# Side-Chain Requirements of a Nanobody Against an AhpC/TSA Family Protein

The target is an AhpC/TSA family protein from Pseudomonadota: MTRFLRYIVSAALLGAATLAAARGNELAVGQAAPRLTMTTLDGAHFDTRELKGKVVFLTFWATWCGPCRAELPALSRYASAHASQGVVVLALSLDSPADLQQVREIARDLSFPVGMLGDEHVPGYGRIWHLPVSFVIDRQGRLVVDGWKDKDPVWNATRLEREVTPLL

The starting binder is a 117-residue nanobody: QLQLVESGGGLVQAGGSLRLSCTASGSPSTMGWFRQGPGKEREFVAYIFIIPGKTYYADSVKGRFTISRDNAKNTLYLQMNSLKSEDTAVYYCAAHSVTLTGYEDVWGKGTRVTVSS

Here is the predicted structure of the unmutated complex.
Amino acid sequence: MTRFLRYIVSAALLGAATLAAARGNELAVGQAAPRLTMTTLDGAHFDTRELKGKVVFLTFWATWCGPCRAELPALSRYASAHASQGVVVLALSLDSPADLQQVREIARDLSFPVGMLGDEHVPGYGRIWHLPVSFVIDRQGRLVVDGWKDKDPVWNATRLEREVTPLL
Amino acid sequence: QLQLVESGGGLVQAGGSLRLSCTASGSPSTMGWFRQGPGKEREFVAYIFIIPGKTYYADSVKGRFTISRDNAKNTLYLQMNSLKSEDTAVYYCAAHSVTLTGYEDVWGKGTRVTVSS
């Protein structure tokens, strides 16, 4: 029994590591989140290492992603309402440069920084192969929500108050 | 429950072509191909967002491989042209599925491709 149990556990751990490597990420909840930099549509620069002391909501989206677009207004209202409590939302679009104008039109009414991803492989976070996907980083720079393991990737006002506000 | 069945692997000479198939039993939002070569970690090959049909490729396969989908058959294809020995790998179909409890990733069992020089 112990030999079978050790084999099953070993196979499961090997499989999990293989999937993480295939996505190209090294994320672990409770550990330091990988550094991410972003240049906004208007040229401002963000670096998550400089955002320690803030709760960072990192989200990947695209103009053609219906579920992504459905959650953006709630994220915008949340970011606005909680800005003085130290929440920062950073949004990166998978859109190609050809779609930049549509990205700008959607971003116009958002209360948080928006940038273009440029490359669907994000060092430390992995290859963005489905959307939406979001990550939450606490004030100490630790990953709290790993979007790749998130069973409910939709972020509405209720979920934001339940899962992000306690970190503020 | 989403299930994935790959087929079409085999032995092929360098410079040759092969088409892989992956039939899904459900309605995924994203499907793709990953591969694991001998002594290597599993790596990304290509994927497609089924709506609106946007495709993405690893740099190592751009211009040689084409990902496509037949919606009527619920089948994903990988057309592999100009094959090289470094393309030798087990190819895995993968999909992102929506469930009653959220999203999950599903993987096929894989199909072996061997490229002889």

Numbering is sequential along each chain and follows no antibody scheme.

The site consists mostly of loops. Target residues Arg127 to Leu131 form its center, where Trp129 meets several binder side chains, including Phe34, Tyr47 and Phe49. Around this stretch lie the target's Trp64, Leu94, Glu120 and Pro153, and a helix bearing Thr18, Leu19 and Ala22.

All structures and binding outcomes here are computed, not measured in the laboratory. Each round makes one replacement in the incumbent, the best binder so far.

## 1. Tyr47 to Asp

The predicted binding outcome for Tyr47 to Asp, relative to the starting design, is a loss. The tyrosine rests against target Arg127 and Trp129 and hydrogen-bonds to the backbone of Ile128. Aspartate keeps only the Trp129 contact, probably because it is too short to reach the others. New contacts from binder Tyr56 and His96 do not compensate, and Tyr47 stays.

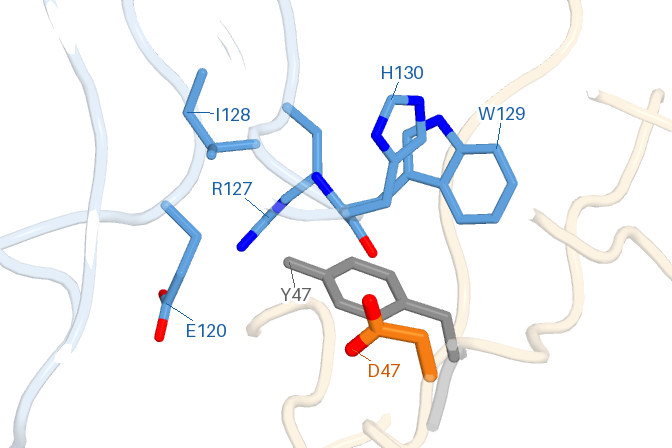
Tyr47 to Asp, with the old side chain in gray, the new one in orange, and target Glu120 and Arg127 to His130 in blue. Here and below, any dashes link polar atoms that lie close in one sampled model; a bond that most other predictions lack is treated as absent in the text.

## 2. Tyr56 to His

Replacing Tyr56 with His compromises predicted affinity. Both rings lie against target Glu120, and histidine adds a hydrogen bond to it, while binder His96 gains contact with target Trp129. These apparent gains leave the loss unexplained, and tyrosine is retained.

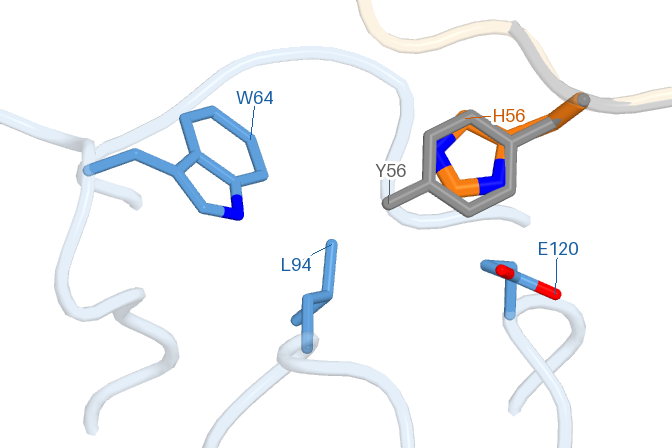
Tyr56 to His beside target Trp64, Leu94 and Glu120.

## 3. Glu104 to Asp

With Glu104 changed to Asp, engagement with the target is expected to be preserved. Glutamate only grazes target Lys151, and the shorter aspartate makes no lasting contact, so there seems to be little to lose. The starting design remains the incumbent.

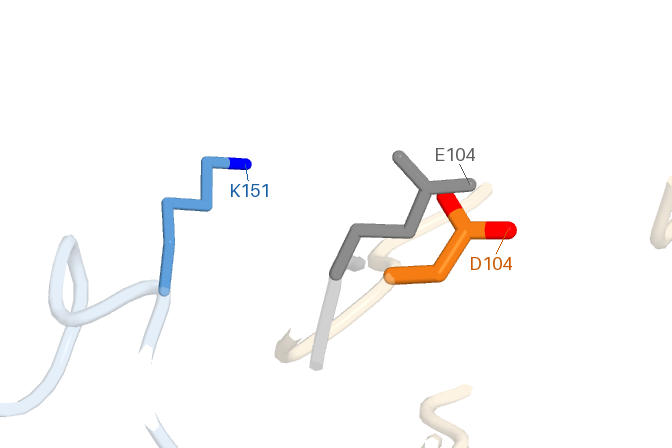
Glu104 to Asp, shown with target Lys151.

## 4. Tyr103 to Ala

If Tyr103 becomes Ala, binding is predicted to improve. Tyrosine leans on target Pro153, whereas the alanine forms a backbone-to-backbone hydrogen bond with target Lys151. Removing the bulky ring plausibly lets the two main chains approach and pair. This variant becomes the incumbent.

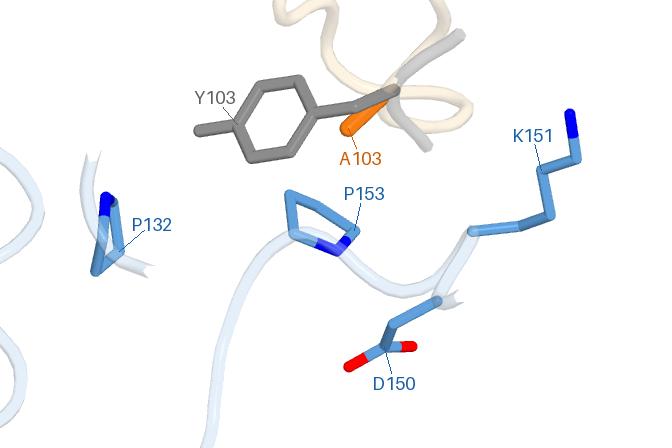
Tyr103 to Ala near target Pro132, Asp150, Lys151 and Pro153.

## 5. Asp105 to Trp

Asp105 to Trp is strongly unfavorable for modelled binding. In the incumbent, the aspartate forms a salt bridge with target Arg23 and touches Trp129. The variant cannot be placed reliably on the target, perhaps because tryptophan both removes the charge and crowds the center of the site. Asp105 stays.

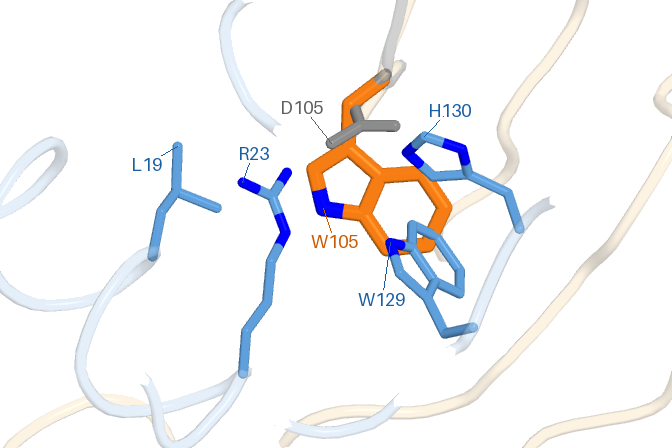
Asp105 to Trp, superimposed on the incumbent's pose, with target Leu19, Arg23, Trp129 and His130.

## 6. Thr99 to Trp

For Thr99 to Trp, predicted binding is down. Threonine has no consistent partner. Tryptophan reaches target Pro67, and binder Gly102 and Glu104 gain interactions with target Lys151. However, binder Phe34 loses contact with target Trp129, and binder His96 loses its hydrogen bond to target His130. Peripheral gains appear to come at the center's expense, and the replacement is discarded.

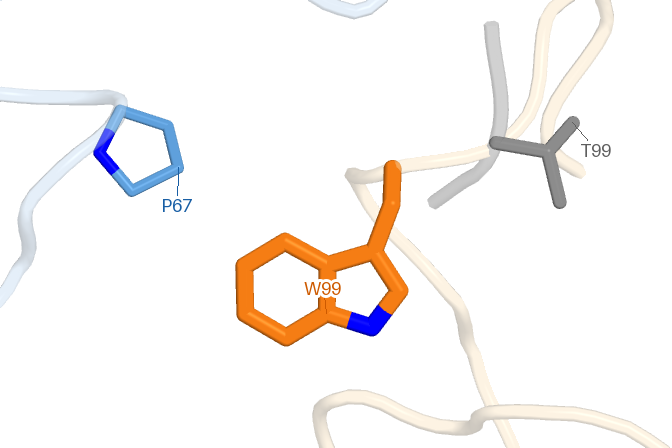
Thr99 to Trp beside target Pro67.

## 7. Phe49 to Asn

Against the incumbent, the computed outcome for Phe49 to Asn is a large loss. The phenyl ring nestles among target Trp64, Leu94, Trp129, His130 and Leu131, and with asparagine no dependable binding arrangement emerges. A small polar amide is presumably a poor filling for this largely nonpolar pocket. Phe49 is kept.

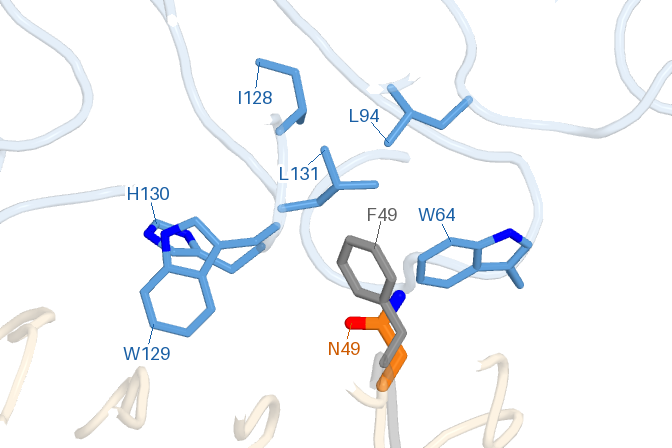
Phe49 to Asn among target Trp64, Leu94 and Ile128 to Leu131.

## 8. His96 to Tyr

The His96 to Tyr replacement boosts predicted affinity. Histidine touches target His130 and hydrogen-bonds to it. Tyrosine gives up that bond but lies against both Trp129 and His130, suggesting that broader aromatic packing is worth more here. Binder Val98 also gains contact with target Pro67, and binder Asp105 a salt bridge with target Lys151. Tyr96 joins Ala103 in the incumbent.

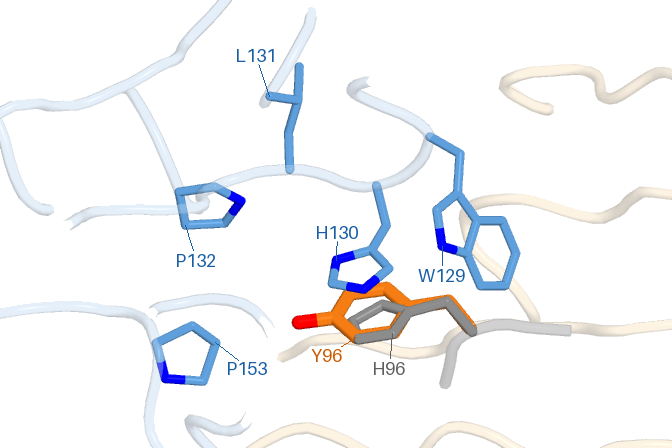
His96 to Tyr with target Trp129 to Pro132 and Pro153.

## 9. Phe49 to Val

If the binder takes on Phe49 to Val, its engagement is expected to be severely impaired. The model no longer settles on a trustworthy complex. Valine is nonpolar, but its short, branched side chain probably cannot span the pocket from target Trp64 to Trp129 as the ring does. The incumbent stands.

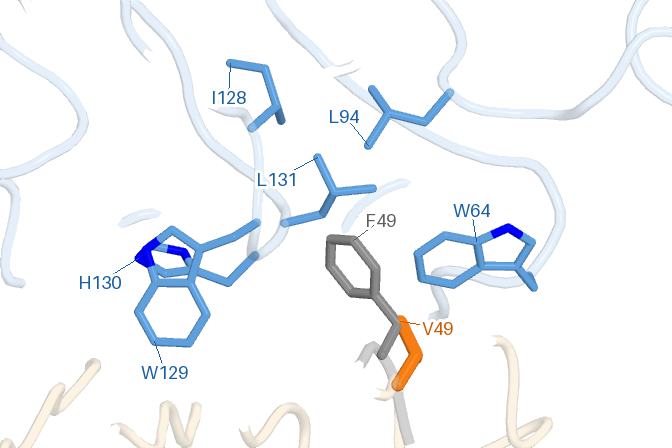
Phe49 to Val among target Trp64, Leu94 and Ile128 to Leu131.

## 10. Gly102 to Met

Introducing Gly102 to Met is predicted to weaken binding. Glycine brushes target Lys151, Asp152 and Pro153, and methionine only Pro153. Although binder Val98 gains contact with that proline, binder Ala103 loses its backbone hydrogen bond to Lys151. The long side chain may disturb the neighboring main-chain pairing, and it is not adopted.

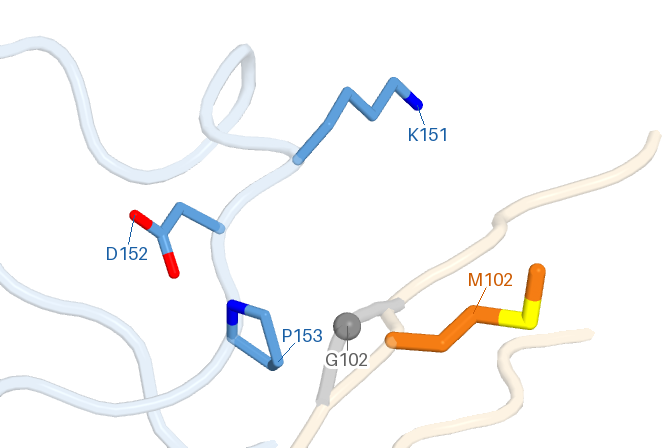
Gly102 to Met near target Lys151, Asp152 and Pro153.

## 11. Phe49 to Leu

Phe49 to Leu is highly unfavorable for predicted binding. Leucine is closer to phenylalanine in size than valine is, yet the binder's placement is again uncertain. Taken together, the replacements at this position suggest that the pocket needs a large, flat aromatic surface as well as hydrophobicity. Phe49 remains.

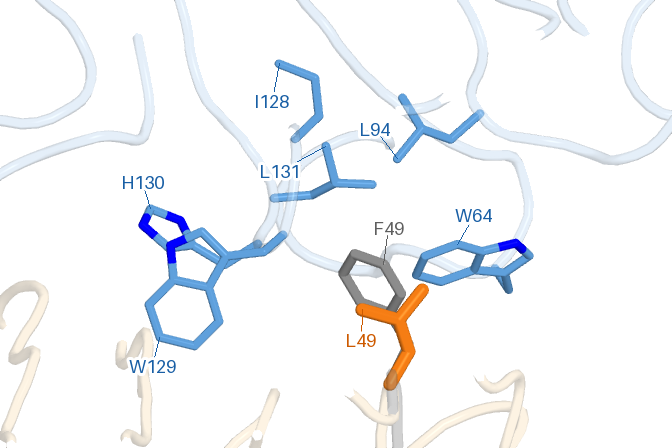
Phe49 to Leu among target Trp64, Leu94 and Ile128 to Leu131.

## 12. Asp105 to Glu

For Asp105 to Glu, computed binding is up. In the incumbent, aspartate pairs with target Lys151. Glutamate instead forms a salt bridge with target Arg23, rests against Trp129 and hydrogen-bonds to His130. Its extra methylene apparently supplies the reach to engage helix and central loop together. Glu105 is carried forward.

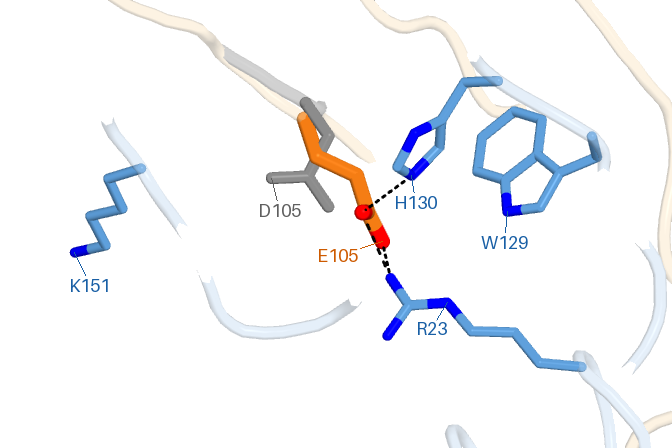
Asp105 to Glu with target Arg23, Trp129, His130 and Lys151.

## 13. Ala103 to Arg

The predicted outcome for Ala103 to Arg is a large loss relative to the incumbent. Alanine touches target Pro153 and bonds to the backbone of Lys151. Arginine trades these for salt bridges with target Glu71 and Asp150 and hydrogen bonds to the backbones of Pro132 and Asp152, but comes close to the target's positively charged Arg159. Repulsion and the lost main-chain pairing may outweigh the new bonds. Ala103 stays.

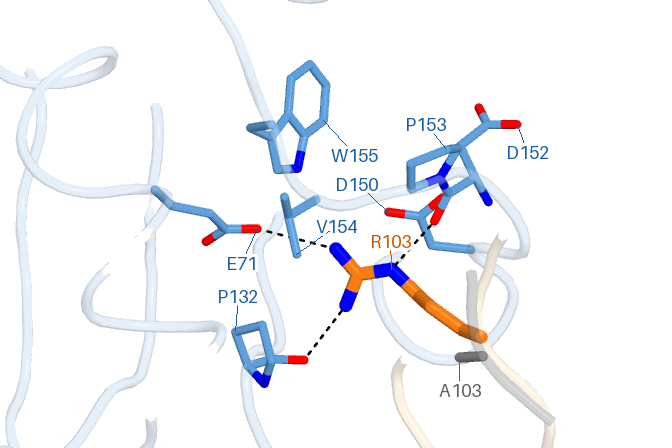
Ala103 to Arg with target Glu71, Pro132, Asp150 and Asp152 to Trp155.

## 14. Glu105 to Asn

Changing Glu105 to Asn compromises modelled affinity. Asparagine still touches target Trp129 but lacks the Arg23 salt bridge and the His130 hydrogen bond. Binder Phe34, Glu41 and Arg42 also lose contacts with target Ala21 and Ala22, which suggests that glutamate helps hold that helix against the binder. Glu105 is retained.

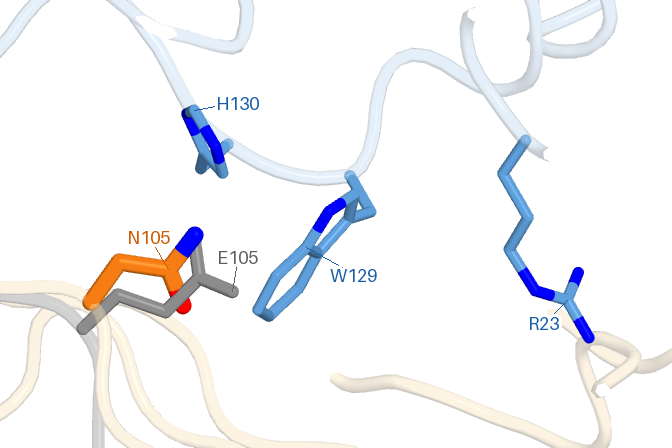
Glu105 to Asn beside target Arg23, Trp129 and His130.

## 15. Gly102 to Ser

With Gly102 changed to Ser, predicted engagement is preserved. Both residues only skim target Lys151, Asp152 and Pro153. Unlike methionine, serine seems small enough to leave the loop undisturbed, but it brings no advantage and glycine stays.

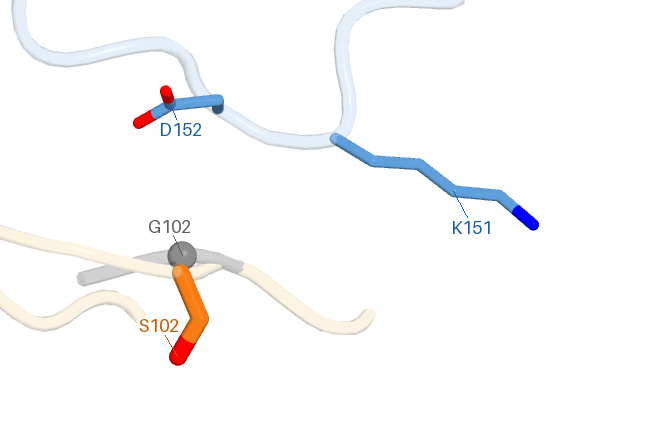
Gly102 to Ser near target Lys151 and Asp152.

## 16. Thr99 to Trp

If Thr99 to Trp is introduced into the present incumbent, binding is predicted to stay about the same. Either residue makes only glancing contact with target Val154. The difference from round 6 may reflect the intervening changes at binder positions 96 and 105, since a replacement's effect depends on its surroundings. Thr99 is kept.

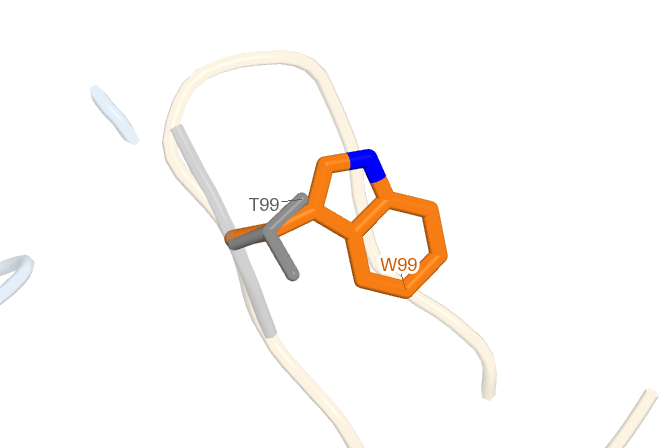
Thr99 to Trp, with no target residue near enough to be drawn.

## The resulting design and what the target favors

The best design overall carries His96 to Tyr, Tyr103 to Ala and Asp105 to Glu: QLQLVESGGGLVQAGGSLRLSCTASGSPSTMGWFRQGPGKEREFVAYIFIIPGKTYYADSVKGRFTISRDNAKNTLYLQMNSLKSEDTAVYYCAAYSVTLTGAEEVWGKGTRVTVSS

Its predicted binding is far better than that of the starting nanobody, and its interface is modelled with confidence.

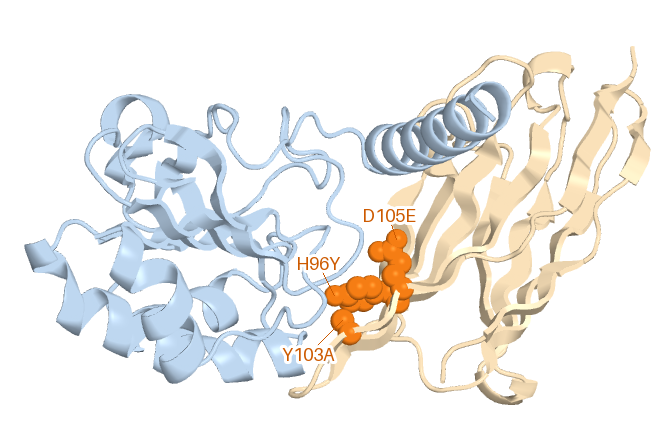
The final complex, with the target in pale blue, the binder in pale orange and the side chains that differ from the start as orange spheres.

The predictions favor aromatic side chains around the target's Arg127 to Leu131 loop. Binder Phe49 fills the nonpolar pocket, and Asn, Val and Leu all fare much worse there. Tyr47 combines packing with a hydrogen bond to the target backbone, and Tyr96 covers both target Trp129 and His130. Nearby, Tyr is preferred to His at binder position 56.

At binder position 105, the predictions favor an acid long enough to reach both target Arg23 and His130, so Glu surpasses Asp, while Asn and especially Trp are best avoided. Positions 102 and 103 do best with small residues, Gly or Ser at the first and Ala at the second, apparently to permit backbone pairing with target Lys151. Bulk at either position lowers predicted binding, even when it brings new salt bridges. The changes tried at peripheral binder positions 99 and 104 offer no predicted benefit, and added contacts at the edge seem not to repay any loss at the center.